Designing a minibinder against 6-carboxy-5,6,7,8-tetrahydropterin synthase

The target was 6-carboxy-5,6,7,8-tetrahydropterin synthase from Pseudomonadota.

Target sequence: MTAIYTMKVVTDFAAAHALRDYPGDCARVHGHNWKVEVEVRASALNDIGMGMDFKDIKAATKDIIGKLDHQHLNEIPPFDRLNPTAENIAAHLFAELKTRLNNDVIRVQQVTLWETERACVSYTETNTVETV

Starting binder sequence: MVEEFKKLFEELRNDEEGLQALVDTVFLYFLALRKYYLKYAVGTEEGKKIEKELERAKELIDEINRQRNEVERRNWEANQ

Computed backbone of the complex, before any changes:
Amino acid sequence: MTAIYTMKVVTDFAAAHALRDYPGDCARVHGHNWKVEVEVRASALNDIGMGMDFKDIKAATKDIIGKLDHQHLNEIPPFDRLNPTAENIAAHLFAELKTRLNNDVIRVQQVTLWETERACVSYTETNTVETV
Amino acid sequence: MVEEFKKLFEELRNDEEGLQALVDTVFLYFLALRKYYLKYAVGTEEGKKIEKELERAKELIDEINRQRNEVERRNWEANQ
Repeated sequence: MTAIYTMKVVTDFAAAHALRDYPGDCARVHGHNWKVEVEVRASALNDIGMGMDFKDIKAATKDIIGKLDHQHLNEIPPFDRLNPTAENIAAHLFAELKTRLNNDVIRVQQVTLWETERACVSYTETNTVETV
Repeated sequence: MVEEFKKLFEELRNDEEGLQALVDTVFLYFLALRKYYLKYAVGTEEGKKIEKELERAKELIDEINRQRNEVERRNWEANQ
């Protein structure tokens, strides 16, 4: 039996965005409080029984979202070129977290980004042969 | 300008769509004022006043977002 531990940290940031070429109200600038849920998988524990310290996950997340906080996302790379959809923002956060946190026993598993209280996108990376 | 937005915020506290429109407006104001500040006002006496206004606008954005999220949650629950 192989145990897998998933640590989850929740934080948020405020940012405005506008969706280029969208035919509805989201084409105008809208401000949101974006809730970010980060799930990190550990396949082993350290010598004090932790997968990854929640402080480290939170700090890495806050470093990334601090560059987005209280900004107009359309003016910040990569969103100066890529539409700042919830999907694209979530993928960006995932990629940045992976660079900071992944190692032999730690894998960033999922980023969930809430645009409103009722709507979210979850981004994860799996391969095409992962079935059962 | 932030004080006038705060008065309108109190009128709109339970109006989800009104709160969204208000936070969008305060964000646009904040972004425009910050662009002006960075381009023209850094290091000036006018700039010191603008820094205080930017901080107040930032705080108000956060307050409106919290209230809108609360109203959205309540409206969802009322429709269950």

All structures and binding outcomes described here were computed, and none should be taken as an experimental measurement.

1. E70A left predicted affinity essentially unchanged. The binder's E70, on helix 3, had no persistent contact with the target, and neither did the alanine, so removing the charge apparently cost the interface nothing. The starting design remained the current lead.

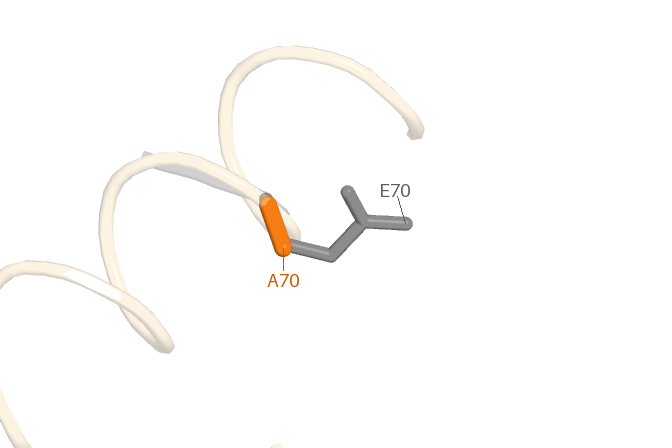
E70A on the binder, with no target residue near enough to draw; close-ups show the old side chain in gray, the new one in orange and target residues in blue. Each close-up shows one of several predicted models, with close polar atoms joined by dashes; the discussion ignores those that don't recur across predictions.

2. F27Y with L28F gave a poorer predicted binder. In the current lead, F27 on helix 2 lay against the target's A14, A15, A16, G31 and H70, while L28 touched the target's V29. The variant could not be placed reliably, so its contacts were unknown. An added hydroxyl and a bulkier neighbor might each have crowded this surface, but their effects could not be separated.

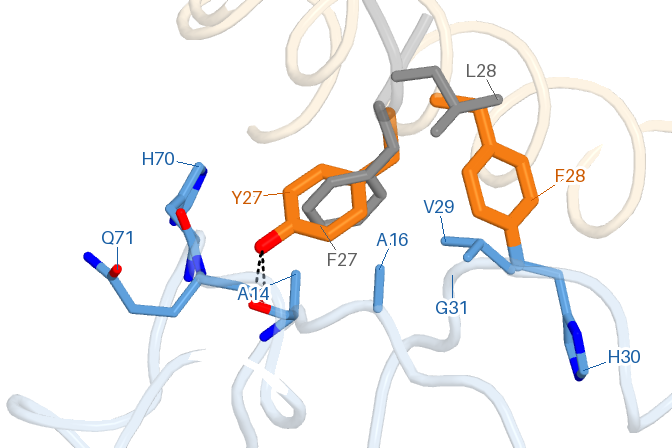
F27Y and L28F, with target residues including A14, A16, V29, G31 and H70.

3. With R34N, predicted affinity fell. The binder's R34 had reached from helix 2 to hydrogen bond with the target's Q71 and the backbone of H70. No dependable model of the new complex emerged. Asparagine can also donate hydrogen bonds, but it is uncharged and probably too short to span the same gap.

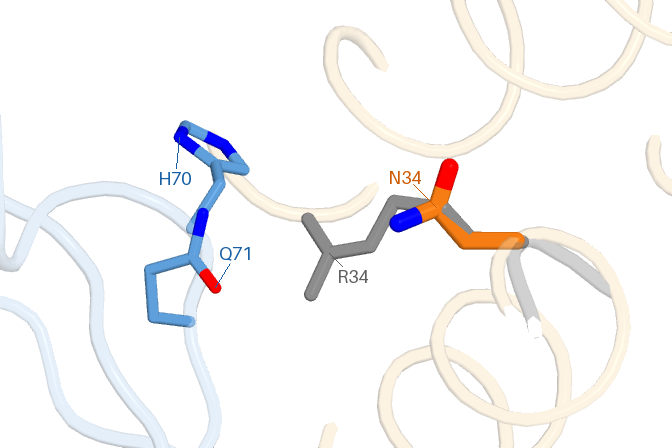
R34N, with the target's H70 and Q71.

4. L28I made no appreciable difference to predicted affinity. Isoleucine rested against the target's V29 just as leucine had, suggesting that this hydrophobic contact tolerated a change in branching at the same size. The current lead kept its leucine.

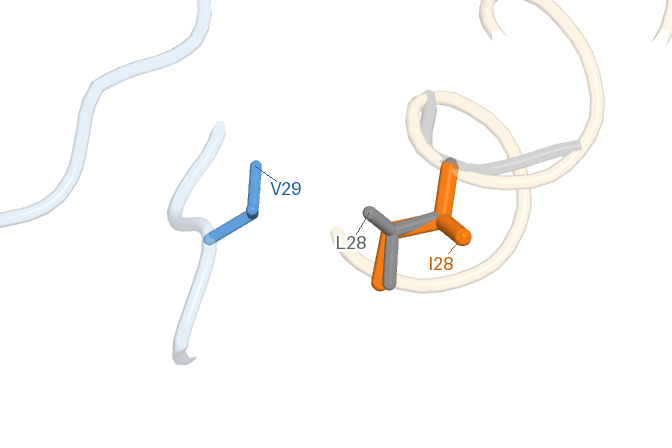
L28I, with the target's V29.

5. The variant carrying Q20F and E72L was less likely to bind, by the model. Q20 on helix 2 had hydrogen bonded to the backbone of the target's G31. E72 on helix 3 had hydrogen bonded to the target's T116 and the backbone of E117, lain against E117 and formed a salt bridge with R118. The variant's position on the target was uncertain. Neither hydrophobic replacement could supply those polar interactions, so either may have contributed.

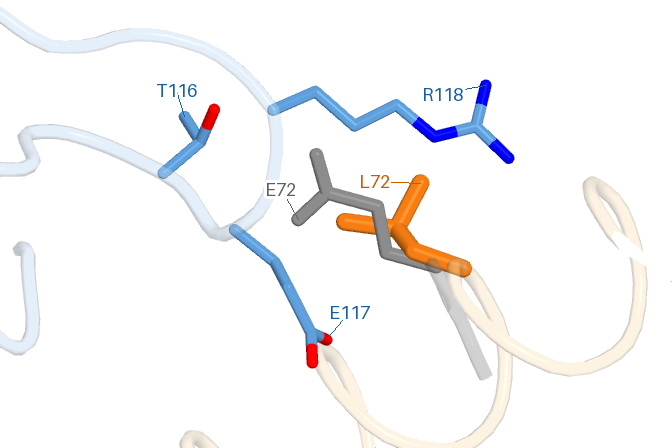
E72L, with the target's T116, E117 and R118.

6. F27M was expected to be a weaker binder. The phenylalanine had covered the target's A14 to A16, G31 and H70, and with methionine no trustworthy binding arrangement was found. Small residues such as alanine and glycine leave backbone accessible to a flat ring. A flexible chain probably covered that surface less well, although it was still hydrophobic.

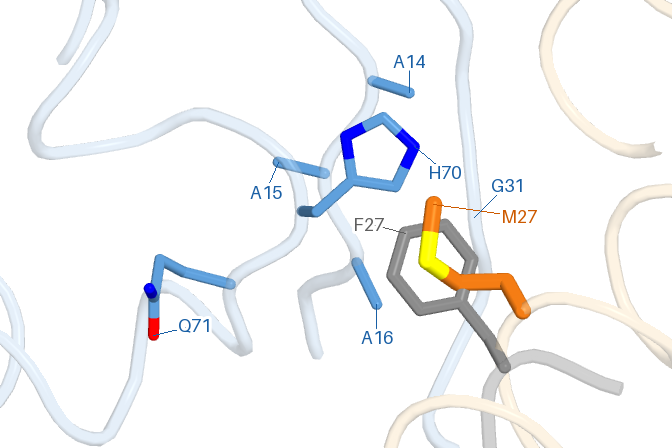
F27M, with the target's A14, A15, A16, G31, H70 and Q71.

7. Predicted affinity decreased with E72K. The variant had no well-defined placement, but the chemistry offered a likely explanation. The binder's glutamate had paired with the target's R118 and hydrogen bonded to T116 and the E117 backbone. Lysine would bring a positive charge toward that arginine and could not accept hydrogen bonds.

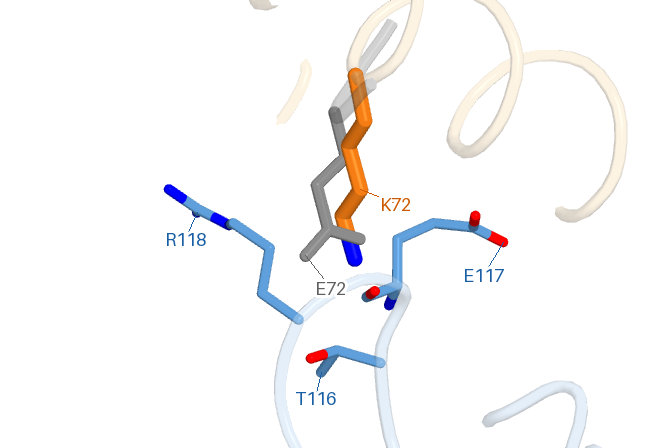
E72K, laid onto the earlier design's pose, with the target's T116, E117 and R118.

8. With L31F, predicted affinity rose. The leucine on helix 2 had touched only the target's H72, whereas phenylalanine also reached A16 and Q71. The larger ring presumably filled space that leucine had left open, outweighing the loss of contact between the binder's F27 and the target's H70. This variant became the current lead.

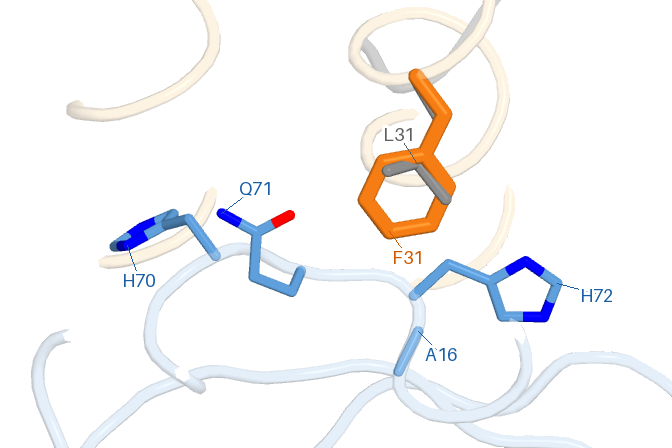
L31F, with the target's A16, H70, Q71 and H72.

9. N65L was expected to be a much stronger binder. The asparagine on helix 3 had sat against the target's N33 without a stable hydrogen bond to the target. Leucine kept that contact and extended it to H32. The gain probably came from replacing a poorly satisfied amide with a well-fitting nonpolar group, and leucine also favors helices. Although the binder's D24 lost its hydrogen bond to the target's H30, the current lead now carried both L31F and N65L.

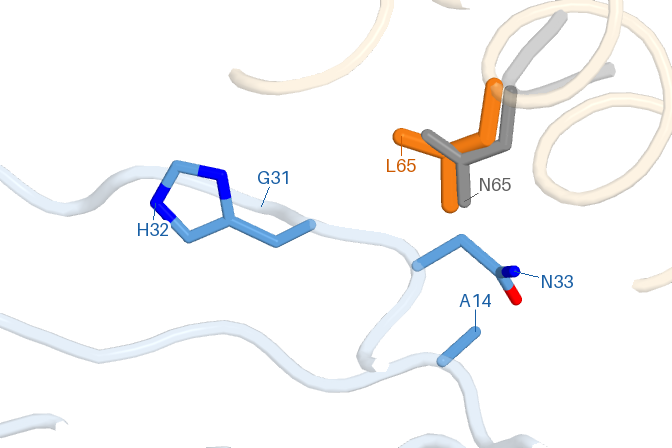
N65L, with the target's A14, G31, H32 and N33.

10. Combining L65H and E72H made predicted affinity fall sharply. H65 still touched the target's H32 and N33, but put a polar ring in place of leucine. H72 of the binder stayed against the target's E117 and R118, yet lost the glutamate's hydrogen bonds to T116 and the nearby backbone. The binder's F27 regained contact with the target's H70. Touching the same residues was evidently not enough, though the loss could not be assigned to either mutation alone.

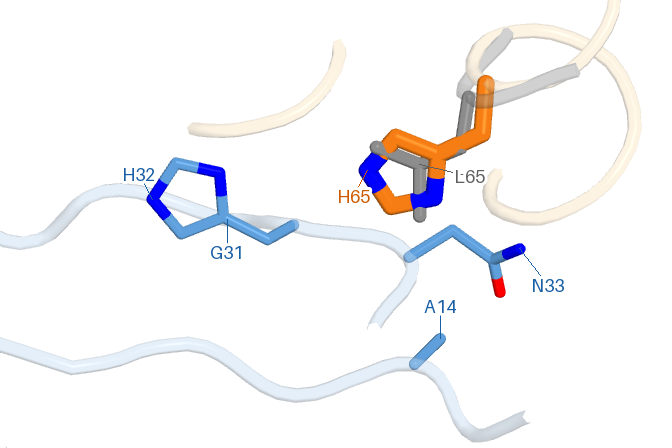
L65H, with the target's A14, G31, H32 and N33.

11. D24Y together with N69H produced a far poorer predicted binder. In the current lead, D24 on helix 2 lay against the target's H30 and hydrogen bonded to the G31 backbone, while N69 on helix 3 touched and hydrogen bonded to the target's E117. The modelled complex was too uncertain to interpret. Both mutations put rings where compact polar side chains had fitted, so crowding at either site was plausible.

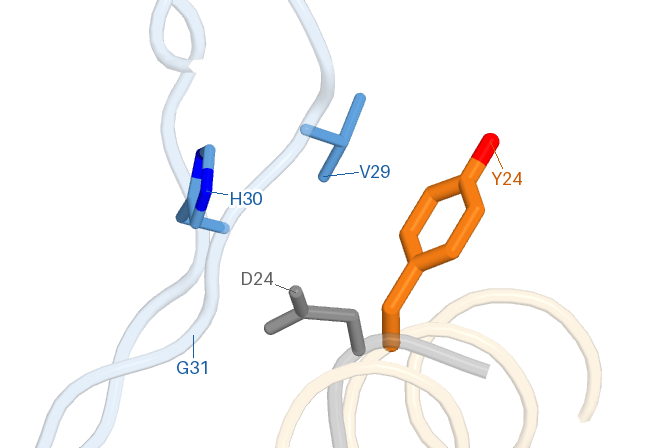
D24Y, with the target's V29, H30 and G31.

12. The D24P and L65I variant was much less likely to bind, by the model. Proline touched the target's V29 instead of H30 and lost the hydrogen bond to G31, while isoleucine retained the target's N33 but not H32. The binder's Q20 also lost its bond to G31, and E72 no longer lay against the target's E117. New contacts from the binder's V23 and R68 to G31, and from F27 to H70, did not compensate. Proline may have distorted helix 2, and the β-branched isoleucine may have fitted less well than leucine.

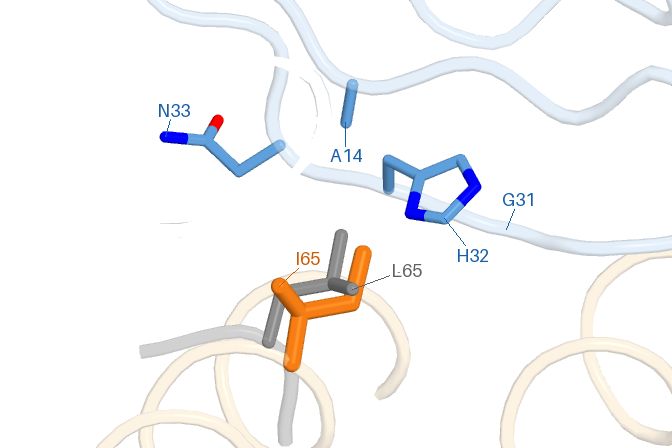
L65I, with the target's A14, G31, H32 and N33.

13. Predicted affinity increased with A21E and D24N. The alanine on helix 2 had made no lasting contact, whereas E21 formed a salt bridge with the target's R28. N24 preserved the aspartate's contact with the target's H30 and its hydrogen bond to the G31 backbone. The new charge pair was an attractive explanation, but this variant alone could not establish it. Both mutations entered the current lead, joining F31 and L65.

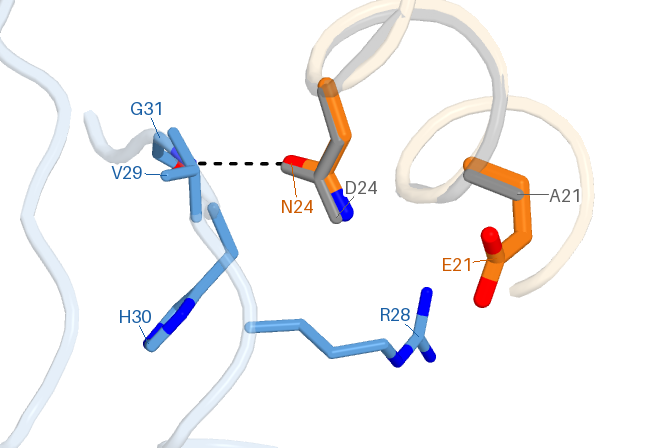
A21E and D24N, with the target's R28, V29, H30 and G31.

14. F27Y paired with E72D was expected to be a much weaker binder. Tyrosine hydrogen bonded to the backbone of the target's A15 and stayed against A15, A16 and G31, but lost A14. The shorter aspartate kept the salt bridge to the target's R118 and added a backbone hydrogen bond there, while giving up T116 and E117. The binder's N69 gained a hydrogen bond to E117. The new bonds may have been a poor exchange for the original fit, with either mutation possibly responsible.

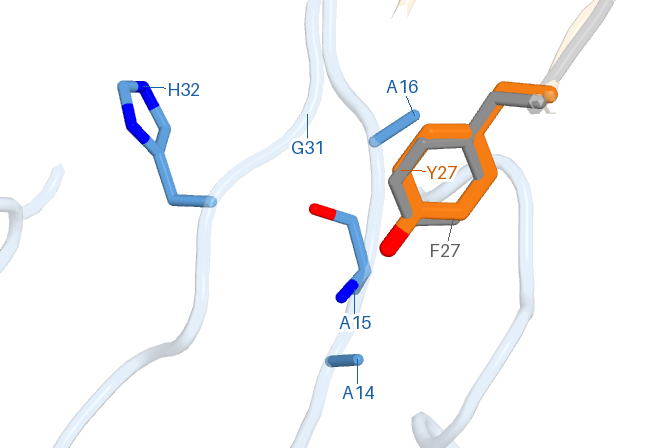
F27Y, with the target's A14, A15, A16, G31 and H32.

15. Q20Y and R34Y together lowered predicted affinity. Y20 leaned on the target's H30 in place of the hydrogen bond to G31, and Y34 made no consistent contact, abandoning the target's H70 and Q71. On helix 3, the binder's K58, R68 and N69 gained hydrogen bonds to H70, G31 and E117 respectively, but E72 lost its bonds to T116 and E117. The effects thus spread beyond the mutated helix, and no single cause could be isolated.

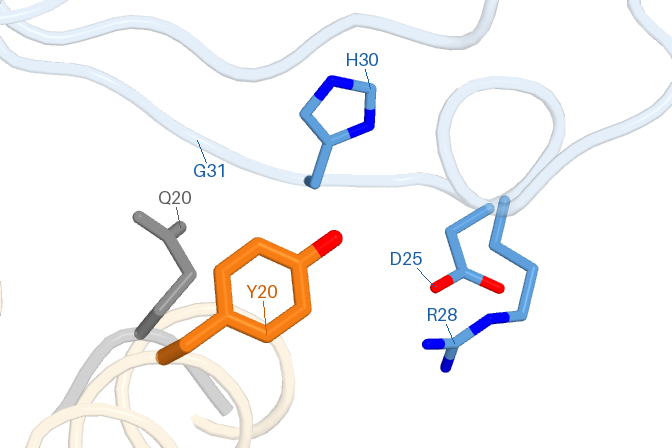
Q20Y, with the target's D25, R28, H30 and G31.

16. Reverting N24D gave about the same predicted affinity as the current lead. Aspartate kept the contacts with the target's H30 and G31 and added a hydrogen bond to H30, while the binder's E21 lost its salt bridge to the target's R28. Since E21 was still present, the result pointed to A21E as the more useful mutation in variant 13. Its salt bridge was an incomplete explanation, however, unless the added hydrogen bond offset its loss here. N24 was retained.

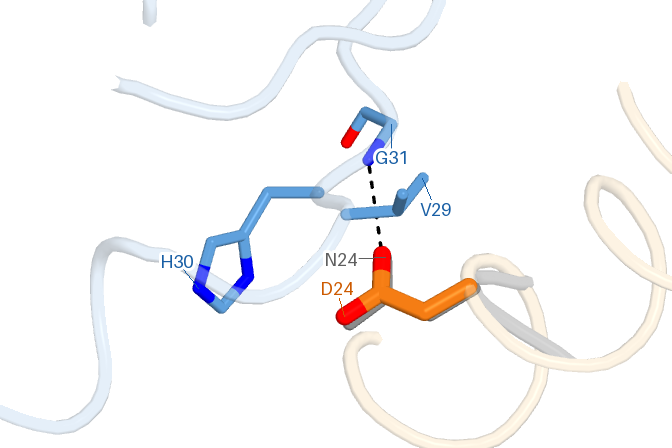
N24D, with the target's V29, H30 and G31.

17. F31H caused a large decrease in predicted affinity. Histidine kept contact with the target's H72 and touched and hydrogen bonded to E75, but lost A16 and Q71. The binder's R34 also lost its bond to the backbone of the target's H70, although F27 regained contact with that residue. With leucine tolerated and phenylalanine preferred, position 31 appeared to need hydrophobic bulk that a smaller, polar ring could not provide.

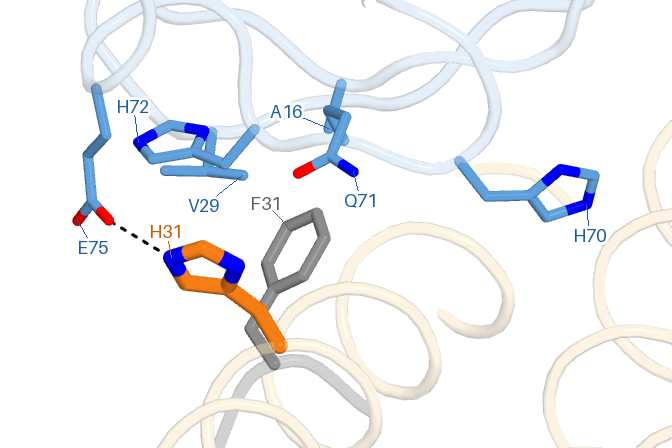
F31H, with the target's A16, V29, H70, Q71, H72 and E75.

18. With F31Q and R34L, the design was far less likely to bind, by the model, and could not be positioned with any certainty. Glutamine removed the ring that had rested on the target's A16, Q71 and H72, and leucine could not reproduce the arginine's hydrogen bonds to H70 and Q71. Both positions had been sensitive to single mutations, so both may have contributed.

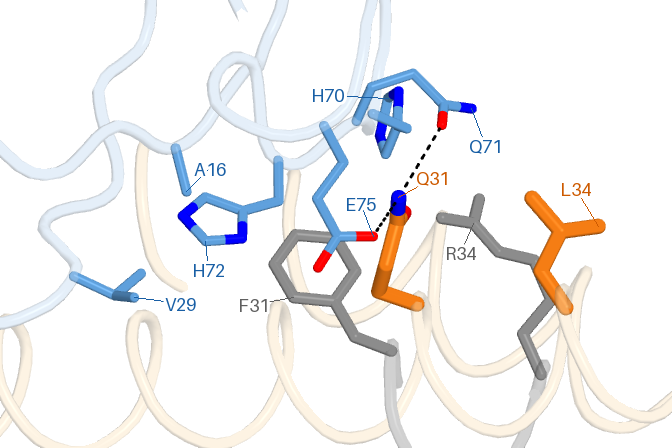
F31Q and R34L, with the target's A16, V29, H70, Q71, H72 and E75.

The best design overall was variant 13, carrying A21E, D24N, L31F and N65L. It was a far better predicted binder than the starting design, and its interface was modelled with confidence.

Final binder sequence: MVEEFKKLFEELRNDEEGLQELVNTVFLYFFALRKYYLKYAVGTEEGKKIEKELERAKELIDEILRQRNEVERRNWEANQ

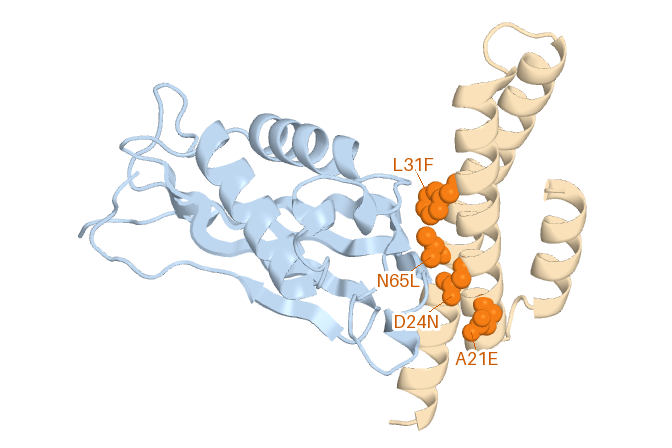
The final complex, with the target in pale blue, the binder in pale orange and side chains that differ from the start as orange spheres.

For this target, the predictions favored well-fitted hydrophobic side chains on helices 2 and 3. These were F27 over the target's A14 to A16 and G31, F31 against A16, Q71 and H72, and L65 against H32 and N33, with leucine or isoleucine at binder position 28 beside V29. N65L gave the largest predicted gain.

Around these, the predictions favored polar side chains with the right reach: R34 for the target's H70 and Q71, E72 for T116 to R118, asparagine or aspartate at position 24 for H30 and G31, and probably E21 near R28. Q20 and N69 were changed only in pairs, so the case for keeping them was weaker. The binder's K35, K58, I61, D62, R73 and W76 also contacted the target but went untested, while position 70 tolerated alanine.

The clearest things to avoid, by the model, were methionine at binder position 27, histidine at 31, asparagine at 34 and lysine at 72. Paired mutations also cast doubt on tyrosine at 27, proline or tyrosine at 24, and histidine or isoleucine at 65. An extra hydrogen bond did not rescue predicted affinity when it came at the expense of a good hydrophobic fit.